# Shaping a nanobody against a MarR family regulator

The target is a MarR family transcriptional regulator, possibly a single domain of the full protein. Its binding site consists mostly of loops, with one stretch rich in aromatic side chains and another rich in glutamates.

Target sequence: MIVLSKRERETLREISKWSCFYAHWQPKTRAKLEKMNLVANVEPEGKAENYQLTKKGRELLKQLTDAGAYS

Starting nanobody (VHH): DVQLVESGGGLVQPGGSLRLSCAASGFTSRILAMSWFRQAPGKEREFIGAINWSGGSTYYADSEKGRFTISRDNSKNTLYLQMNSLRPEDTAVYYCAAIARRSRYSRGLTEYWGQGTLVTVSS

The predicted pose of the binder on its target:
Amino acid sequence: MIVLSKRERETLREISKWSCFYAHWQPKTRAKLEKMNLVANVEPEGKAENYQLTKKGRELLKQLTDAGAYS
Amino acid sequence: DVQLVESGGGLVQPGGSLRLSCAASGFTSRILAMSWFRQAPGKEREFIGAINWSGGSTYYADSEKGRFTISRDNSKNTLYLQMNSLRPEDTAVYYCAAIARRSRYSRGLTEYWGQGTLVTVSS
């Protein structure tokens, strides 16, 4: 069971909007989402980490969107 | 030779405004995003906001709502930070950062940083 705070669910949606979401823009909230396997670094070979939604993260975003969590 | 050069810092009175610039040069691949950070004495570097370089959409840290505006001028390859209603707690070194690949064929992203420009807000 995953329950996100307001900041966590807003950050999840924000990350979904960017082709590049740098690790240090929201380091604490991003780390929490990463620990839940909702986002991951997709640039492991680079010095700069770029976070994007995992499959689990995209599914949760859809569920939250359908439930009206962002309305 | 990649270079980010901030300018526009200085001394300003409380309630004043200041516009910072960051000129980008020497990039051999497309810049993906640019951002502003600041660091006050004795504090950790703090994210202010970012702009998607191609589309111009912006994202701001929650703490910087309403007083600061990020913009860009693609013809000059320059990032701006407009700061209004400045307060003494805005005193900090302001840094520009860019996220880009090292080269067109590189898989990894790299962050590039400017030298910083000092903003002092004091009566």

Numbering runs sequentially along each chain and follows no antibody scheme. At the start, binder residues A33, S35, F37, F47, A50 and Y59 surround target W25, while the binder's CDR3 loop reaches target C20, Y22 and the stretch from E43 to N50.

All structures and outcomes here are computed, with no assay behind them. Each trial modifies the working design, meaning the best design so far.

## 1. R101T+L109E

In CDR3, R101 forms a salt bridge with target E43. Binder L109 rests against target E43 and N50 and makes backbone hydrogen bonds with K47 and A48. Is the binder improved by R101T+L109E?

Prediction: It appears not; binding worsens sharply.

No reliable pose emerges. Removing a positive charge and adding a negative one near target E43 plausibly creates repulsion, though neither replacement can be blamed alone.

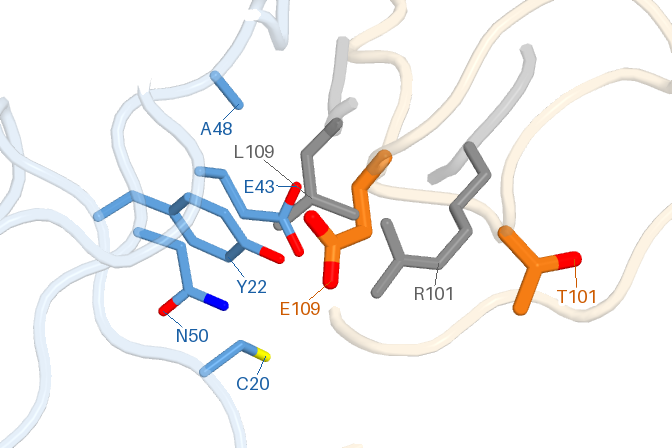
R101T+L109E near target C20, Y22, E43, A48 and N50, with old side chains gray, new ones orange and target residues blue. Each close-up shows one of several predicted models, with close polar atoms joined by dashes; some don't hold up in repeat predictions, and the text doesn't count them.

## 2. A33F+E111A

A33 in CDR1 touches target W25, and E111 in CDR3 lies against target Y22. Does A33F+E111A make the binder stickier?

Prediction: No, far less sticky.

The binder cannot be placed with confidence. Phenylalanine may crowd the tryptophan, alanine may give up the tyrosine contact, or both.

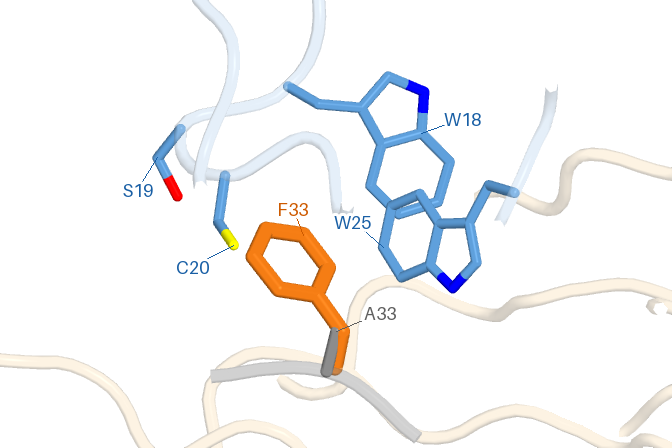
A33F beside target W18, S19, C20 and W25.

## 3. Y59W+R107F

Y59 in CDR2 contacts target E14, W18, F21, W25 and Q26, with a hydrogen bond to Q26. R107 in CDR3 only grazes target E43 and E45. Suppose we are considering ordering Y59W+R107F: does it bind better or worse than the working design?

Prediction: Worse; binding drops.

Binder W59 keeps the same neighbors but loses the hydrogen bond. Binder F107 grazes target E43, and binder A50 gains contact with target W18. The missing tyrosine hydroxyl is a plausible cause, but this pair does not isolate it.

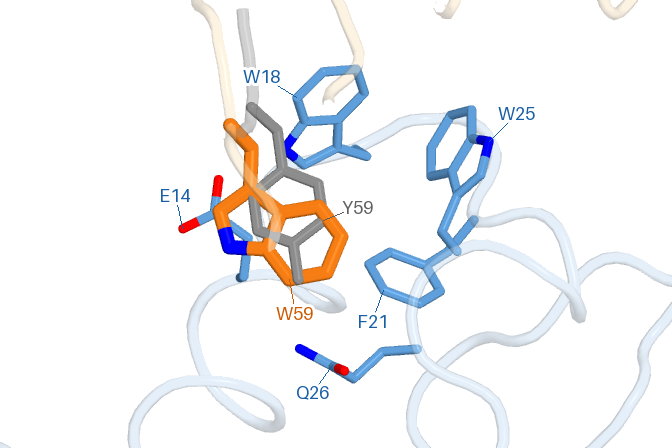
Y59W among target E14, W18, F21, W25 and Q26.

## 4. Y59H

Now binder Y59, with its aromatic contacts and hydrogen bond to target Q26, is replaced alone. Does Y59H bind more tightly than the working design?

Prediction: No; binding is weaker.

The pose is too uncertain to show new contacts. Histidine's smaller ring probably cannot both cover this patch and reach the glutamine.

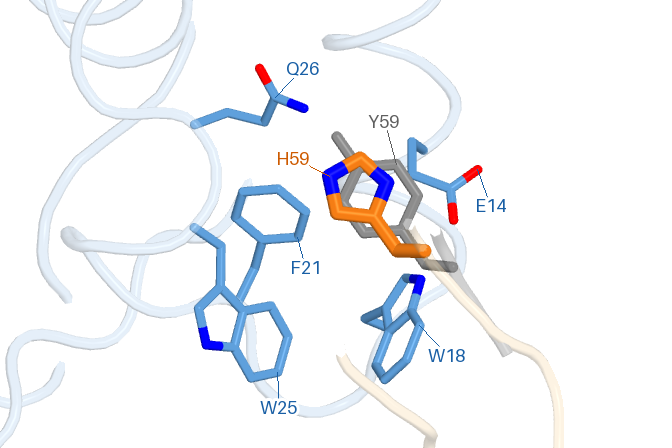
Y59H among target E14, W18, F21, W25 and Q26.

## 5. T110Y

T110 in CDR3 makes only glancing contact with target A48. What is the expected outcome of T110Y?

Prediction: Probably greatly diminished binding.

No dependable complex forms in the model. So light a contact does not explain the loss; perhaps threonine supports the shape of CDR3.

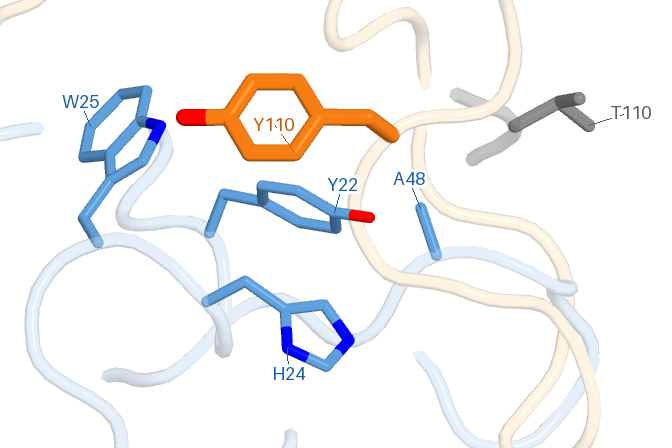
T110Y laid onto the earlier design's pose, with target Y22, H24, W25 and A48.

## 6. L109G

Binder L109 leans on target E43 and N50 while its backbone pairs with K47 and A48. Does L109G make this a better binder?

Prediction: No, a worse one.

The glycine instead makes a backbone hydrogen bond to target Y22. Binder R101 loses its salt bridge, and binder F37 and Y59 lose contact with target W25. A side chain here likely holds the loop in register.

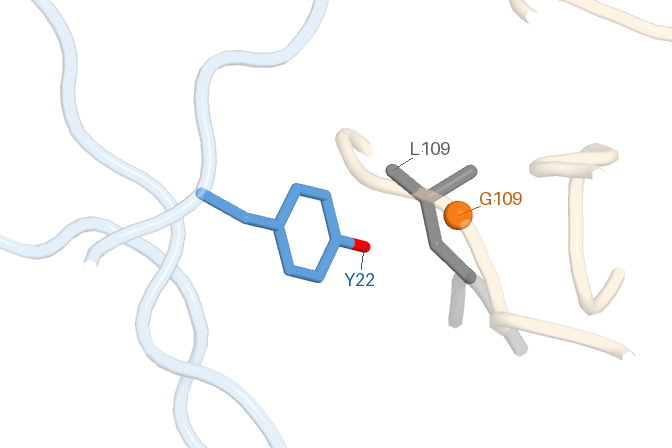
L109G near target Y22, with the old binder laid onto the new pose.

## 7. G108Y

G108 in CDR3 skims target E43, E45 and G46. Is the binder improved by G108Y?

Prediction: It appears not; binding worsens.

The tyrosine settles against target E45 and G46, but binder F37 loses contact with target W25. Added local contact may come at the expense of the overall fit.

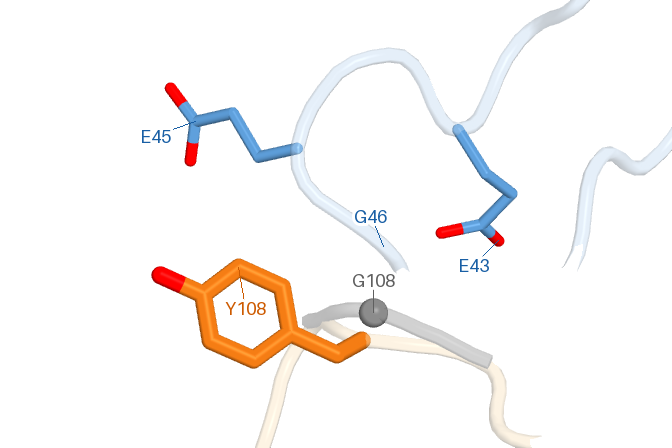
G108Y beside target E43, E45 and G46.

## 8. A33I

Binder A33 presents just a methyl group to target W25. Does A33I make the binder stickier?

Prediction: No, less sticky.

The binder's placement becomes uncertain. Together with the pair containing A33F, this suggests there is little spare room beside the tryptophan.

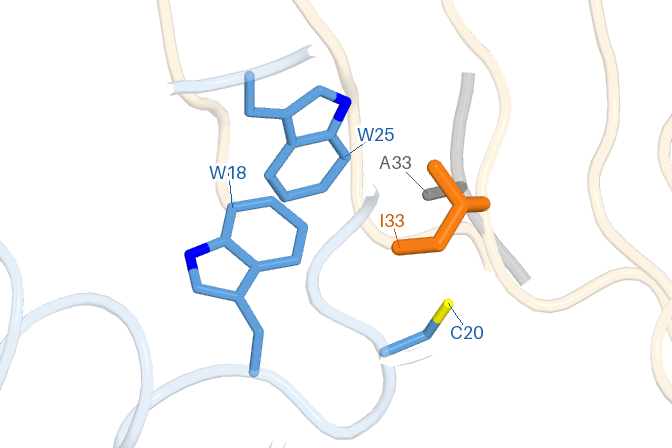
A33I beside target W18, C20 and W25.

## 9. G55D+L109I

G55 in CDR2 has no consistent target contact. Binder L109 touches target E43 and N50 and pairs with the backbone of K47 and A48. If we order G55D+L109I, should we expect better or worse binding?

Prediction: Better; binding improves, and this becomes the working design.

Binder I109 keeps leucine's interactions and adds packing against target A48, while binder G108 gains a backbone hydrogen bond to target E43. Binder D55 has no lasting partner. Isoleucine branches close to the backbone and may steady the loop, but the credit belongs to the pair.

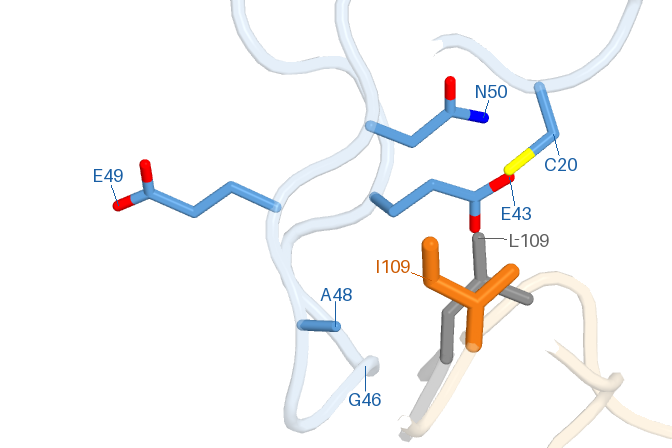
L109I with target C20, E43, G46, A48, E49 and N50.

## 10. S35I

In the working design, S35 in CDR1 only brushes target W25. Does S35I bind more tightly?

Prediction: No; binding is much weaker.

Isoleucine presses against target W25, but binder F37 loses its contact there and binder G108 loses its hydrogen bond. The larger side chain probably keeps the tryptophan from seating fully.

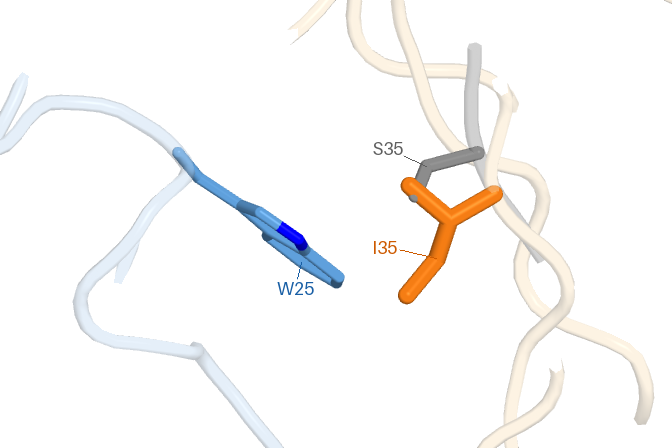
S35I beside target W25.

## 11. A50F

A50 in CDR2 also lines the pocket for target W25. What is the expected outcome of A50F?

Prediction: Probably diminished binding.

The new ring reaches target W18, F21 and W25, and further contacts form with W25 and Q26. However, binder Y59 parts from target W18 and W25, and binder I99 from target C20. The ring seems to displace interactions worth more than those it brings.

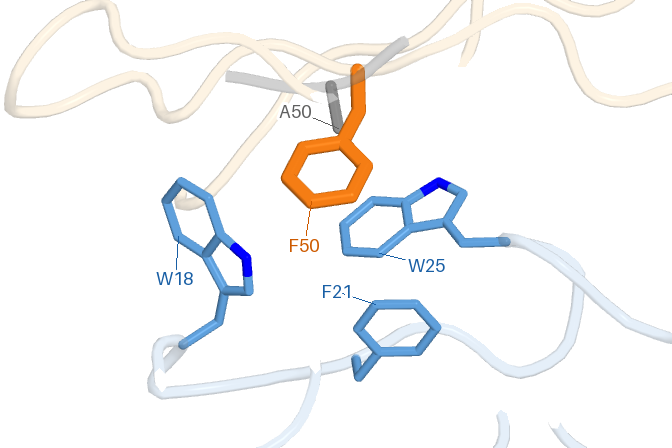
A50F among target W18, F21 and W25.

## 12. E111D

Binder E111 lies against target Y22 and hydrogen-bonds to it. Does E111D make this a better binder?

Prediction: Yes, it does, and E111D joins the working design.

Aspartate keeps those interactions and also touches target A48. Elsewhere, binder S35 now rests against target W25 and hydrogen-bonds to it. The same charge on a shorter side chain may let the surfaces sit closer.

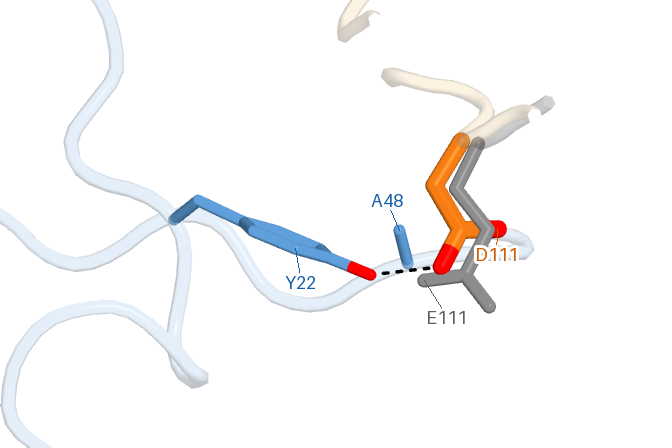
E111D with target Y22 and A48.

## 13. S35L+Y59H

Binder S35 hydrogen-bonds to target W25, while binder Y59 covers the aromatic patch and bonds to target Q26. Is the binder improved by S35L+Y59H?

Prediction: It appears not; binding worsens greatly.

There is no trustworthy pose. Crowding at binder position 35 and lost reach at 59 would both fit the earlier single replacements.

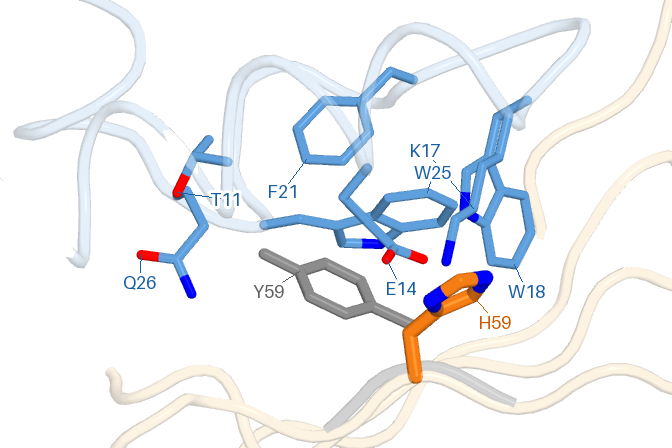
Y59H laid onto the earlier design's pose, with target T11, E14, K17, W18, F21, W25 and Q26.

## 14. R107T

Binder R107 now lies against target V42. Does R107T make the binder stickier?

Prediction: No, about equally sticky, so the working design keeps arginine.

Threonine just brushes target E43, and binder G108 loses its hydrogen bond to that residue. Neither the arginine nor that bond appears essential.

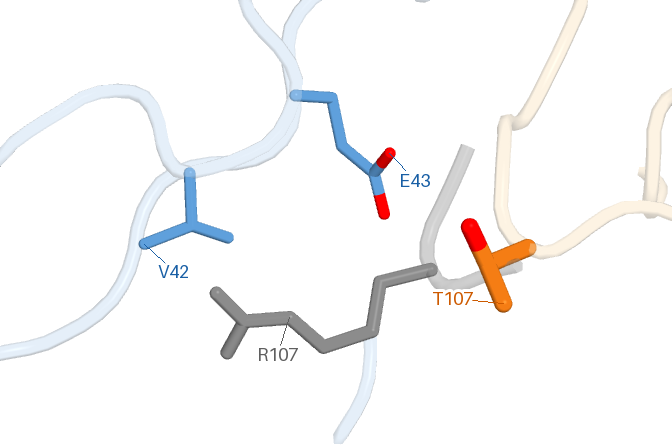
R107T near target V42 and E43.

## 15. R107L+G108R

Binder R107 contacts target V42, and the backbone of binder G108 bonds to target E43. Before ordering R107L+G108R, do we expect it to bind better or worse?

Prediction: Worse; binding drops.

The leucine grazes target E43, while the new arginine lies along E43 and forms a salt bridge with E45. Binder I109, however, loses its backbone bond to target A48. A new charge pair may not compensate for disturbed backbone pairing.

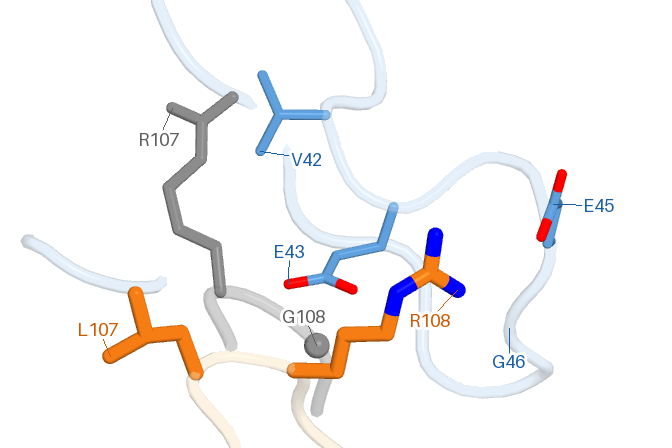
R107L+G108R near target V42, E43, E45 and G46.

## 16. T110A

Binder T110 scarcely meets target K47 and A48. Does T110A bind more tightly than the working design?

Prediction: No; binding is far weaker.

No convincing pose is found. Both larger and smaller replacements fare badly, which suggests that threonine's branching or hydroxyl helps organize CDR3. Its target contacts do not account for the effect.

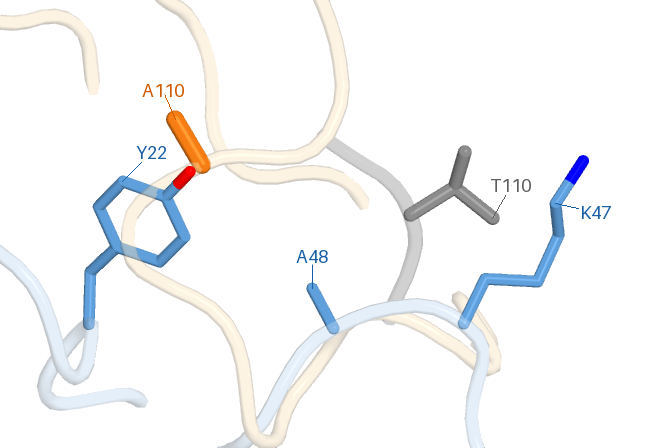
T110A laid onto the earlier design's pose, with target Y22, K47 and A48.

## 17. I99V

I99 in CDR3 sits against target C20 and Y22. What is the expected outcome of I99V?

Prediction: Probably improved binding, so I99V is carried forward.

Valine touches the same residues, leaving the gain unexplained by contacts. Trimming one carbon while keeping a branched, hydrophobic side chain may ease a tight fit.

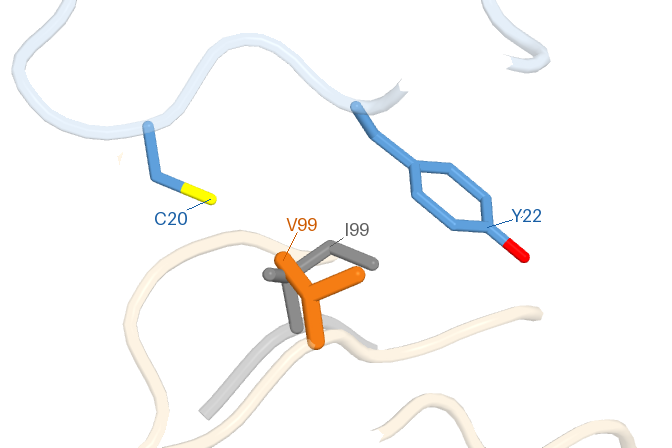
I99V beside target C20 and Y22.

## 18. G108K+T110Y

Binder G108 bonds through its backbone to target E43, and binder T110 lightly touches target K47 and A48. Does G108K+T110Y make this a better binder?

Prediction: No, a far worse one.

The pose shifts. The lysine finds no stable partner, while the tyrosine rests on target H24 and hydrogen-bonds to H24 and W25. Other contacts appear, but binder L32 leaves target C20, and target W25 loses its contact with binder A33 and its bond to binder S35. The new arrangement seems a poor trade for the CDR1 contacts.

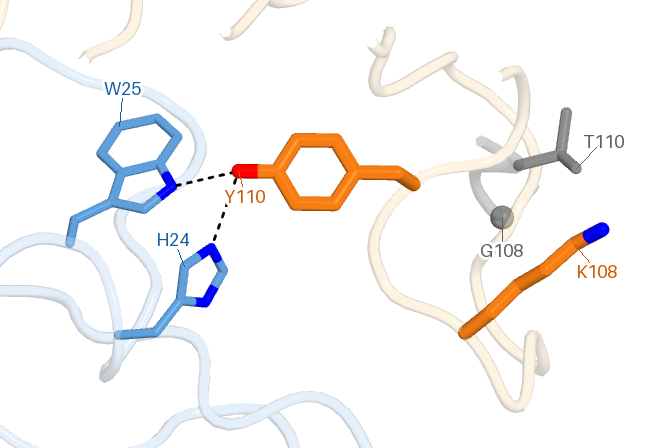
G108K+T110Y near target H24 and W25, with the old binder laid onto the new pose.

## 19. Y59R

Binder Y59 still touches target E14, W18, F21 and W25 and bonds to Q26. Is the binder improved by Y59R?

Prediction: It appears not; binding worsens severely.

The model settles on no clear pose. Arginine could in principle pair with target E14, but it probably cannot reproduce the fit of tyrosine's ring and hydroxyl.

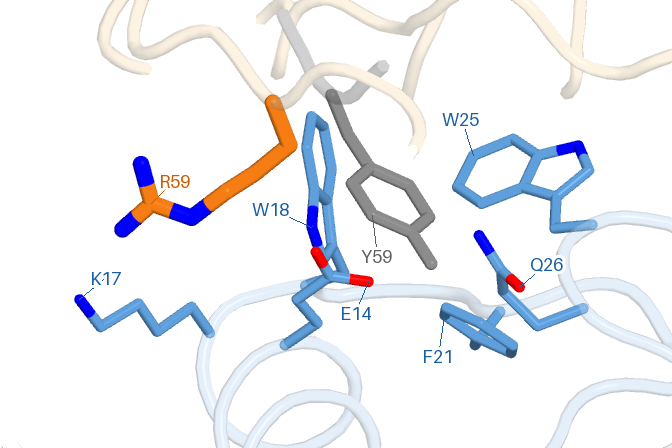
Y59R among target E14, K17, W18, F21, W25 and Q26.

## What this target wants

The best design carries G55D+I99V+L109I+E111D. It is predicted to bind far better than the start, with a confidently modelled interface.

Final sequence: DVQLVESGGGLVQPGGSLRLSCAASGFTSRILAMSWFRQAPGKEREFIGAINWSDGSTYYADSEKGRFTISRDNSKNTLYLQMNSLRPEDTAVYYCAAVARRSRYSRGITDYWGQGTLVTVSS

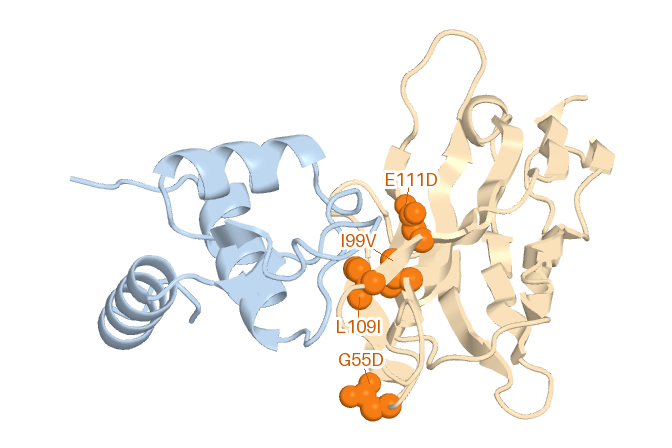
The final complex, with the target pale blue, the binder pale orange and the side chains of G55D+I99V+L109I+E111D as orange spheres.

The predictions favor an uncrowded pocket for target W25. Small residues at binder positions 33, 35 and 50 leave room for the ring, S35 offers a hydrogen bond, and framework F37 and F47 supply aromatic contact, although those two are never varied. At binder position 59, tyrosine is preferred over every alternative tried, probably because it combines ring packing with a bond to target Q26.

In CDR3, the predictions favor compact side chains around target Y22: hydrophobic valine at 99 and hydrogen-bonding aspartate at 111. Along the target's acidic loop, the favored design keeps a positive charge at 101, glycine at 108, isoleucine with its backbone pairing at 109, and threonine at 110. Binder position 107 accepts threonine as readily as arginine, and the contribution of binder D55 is unresolved.

The predictions argue against adding bulk around target W25, trading backbone pairing for new side-chain contacts, and assuming that a residue with little target contact is free to change.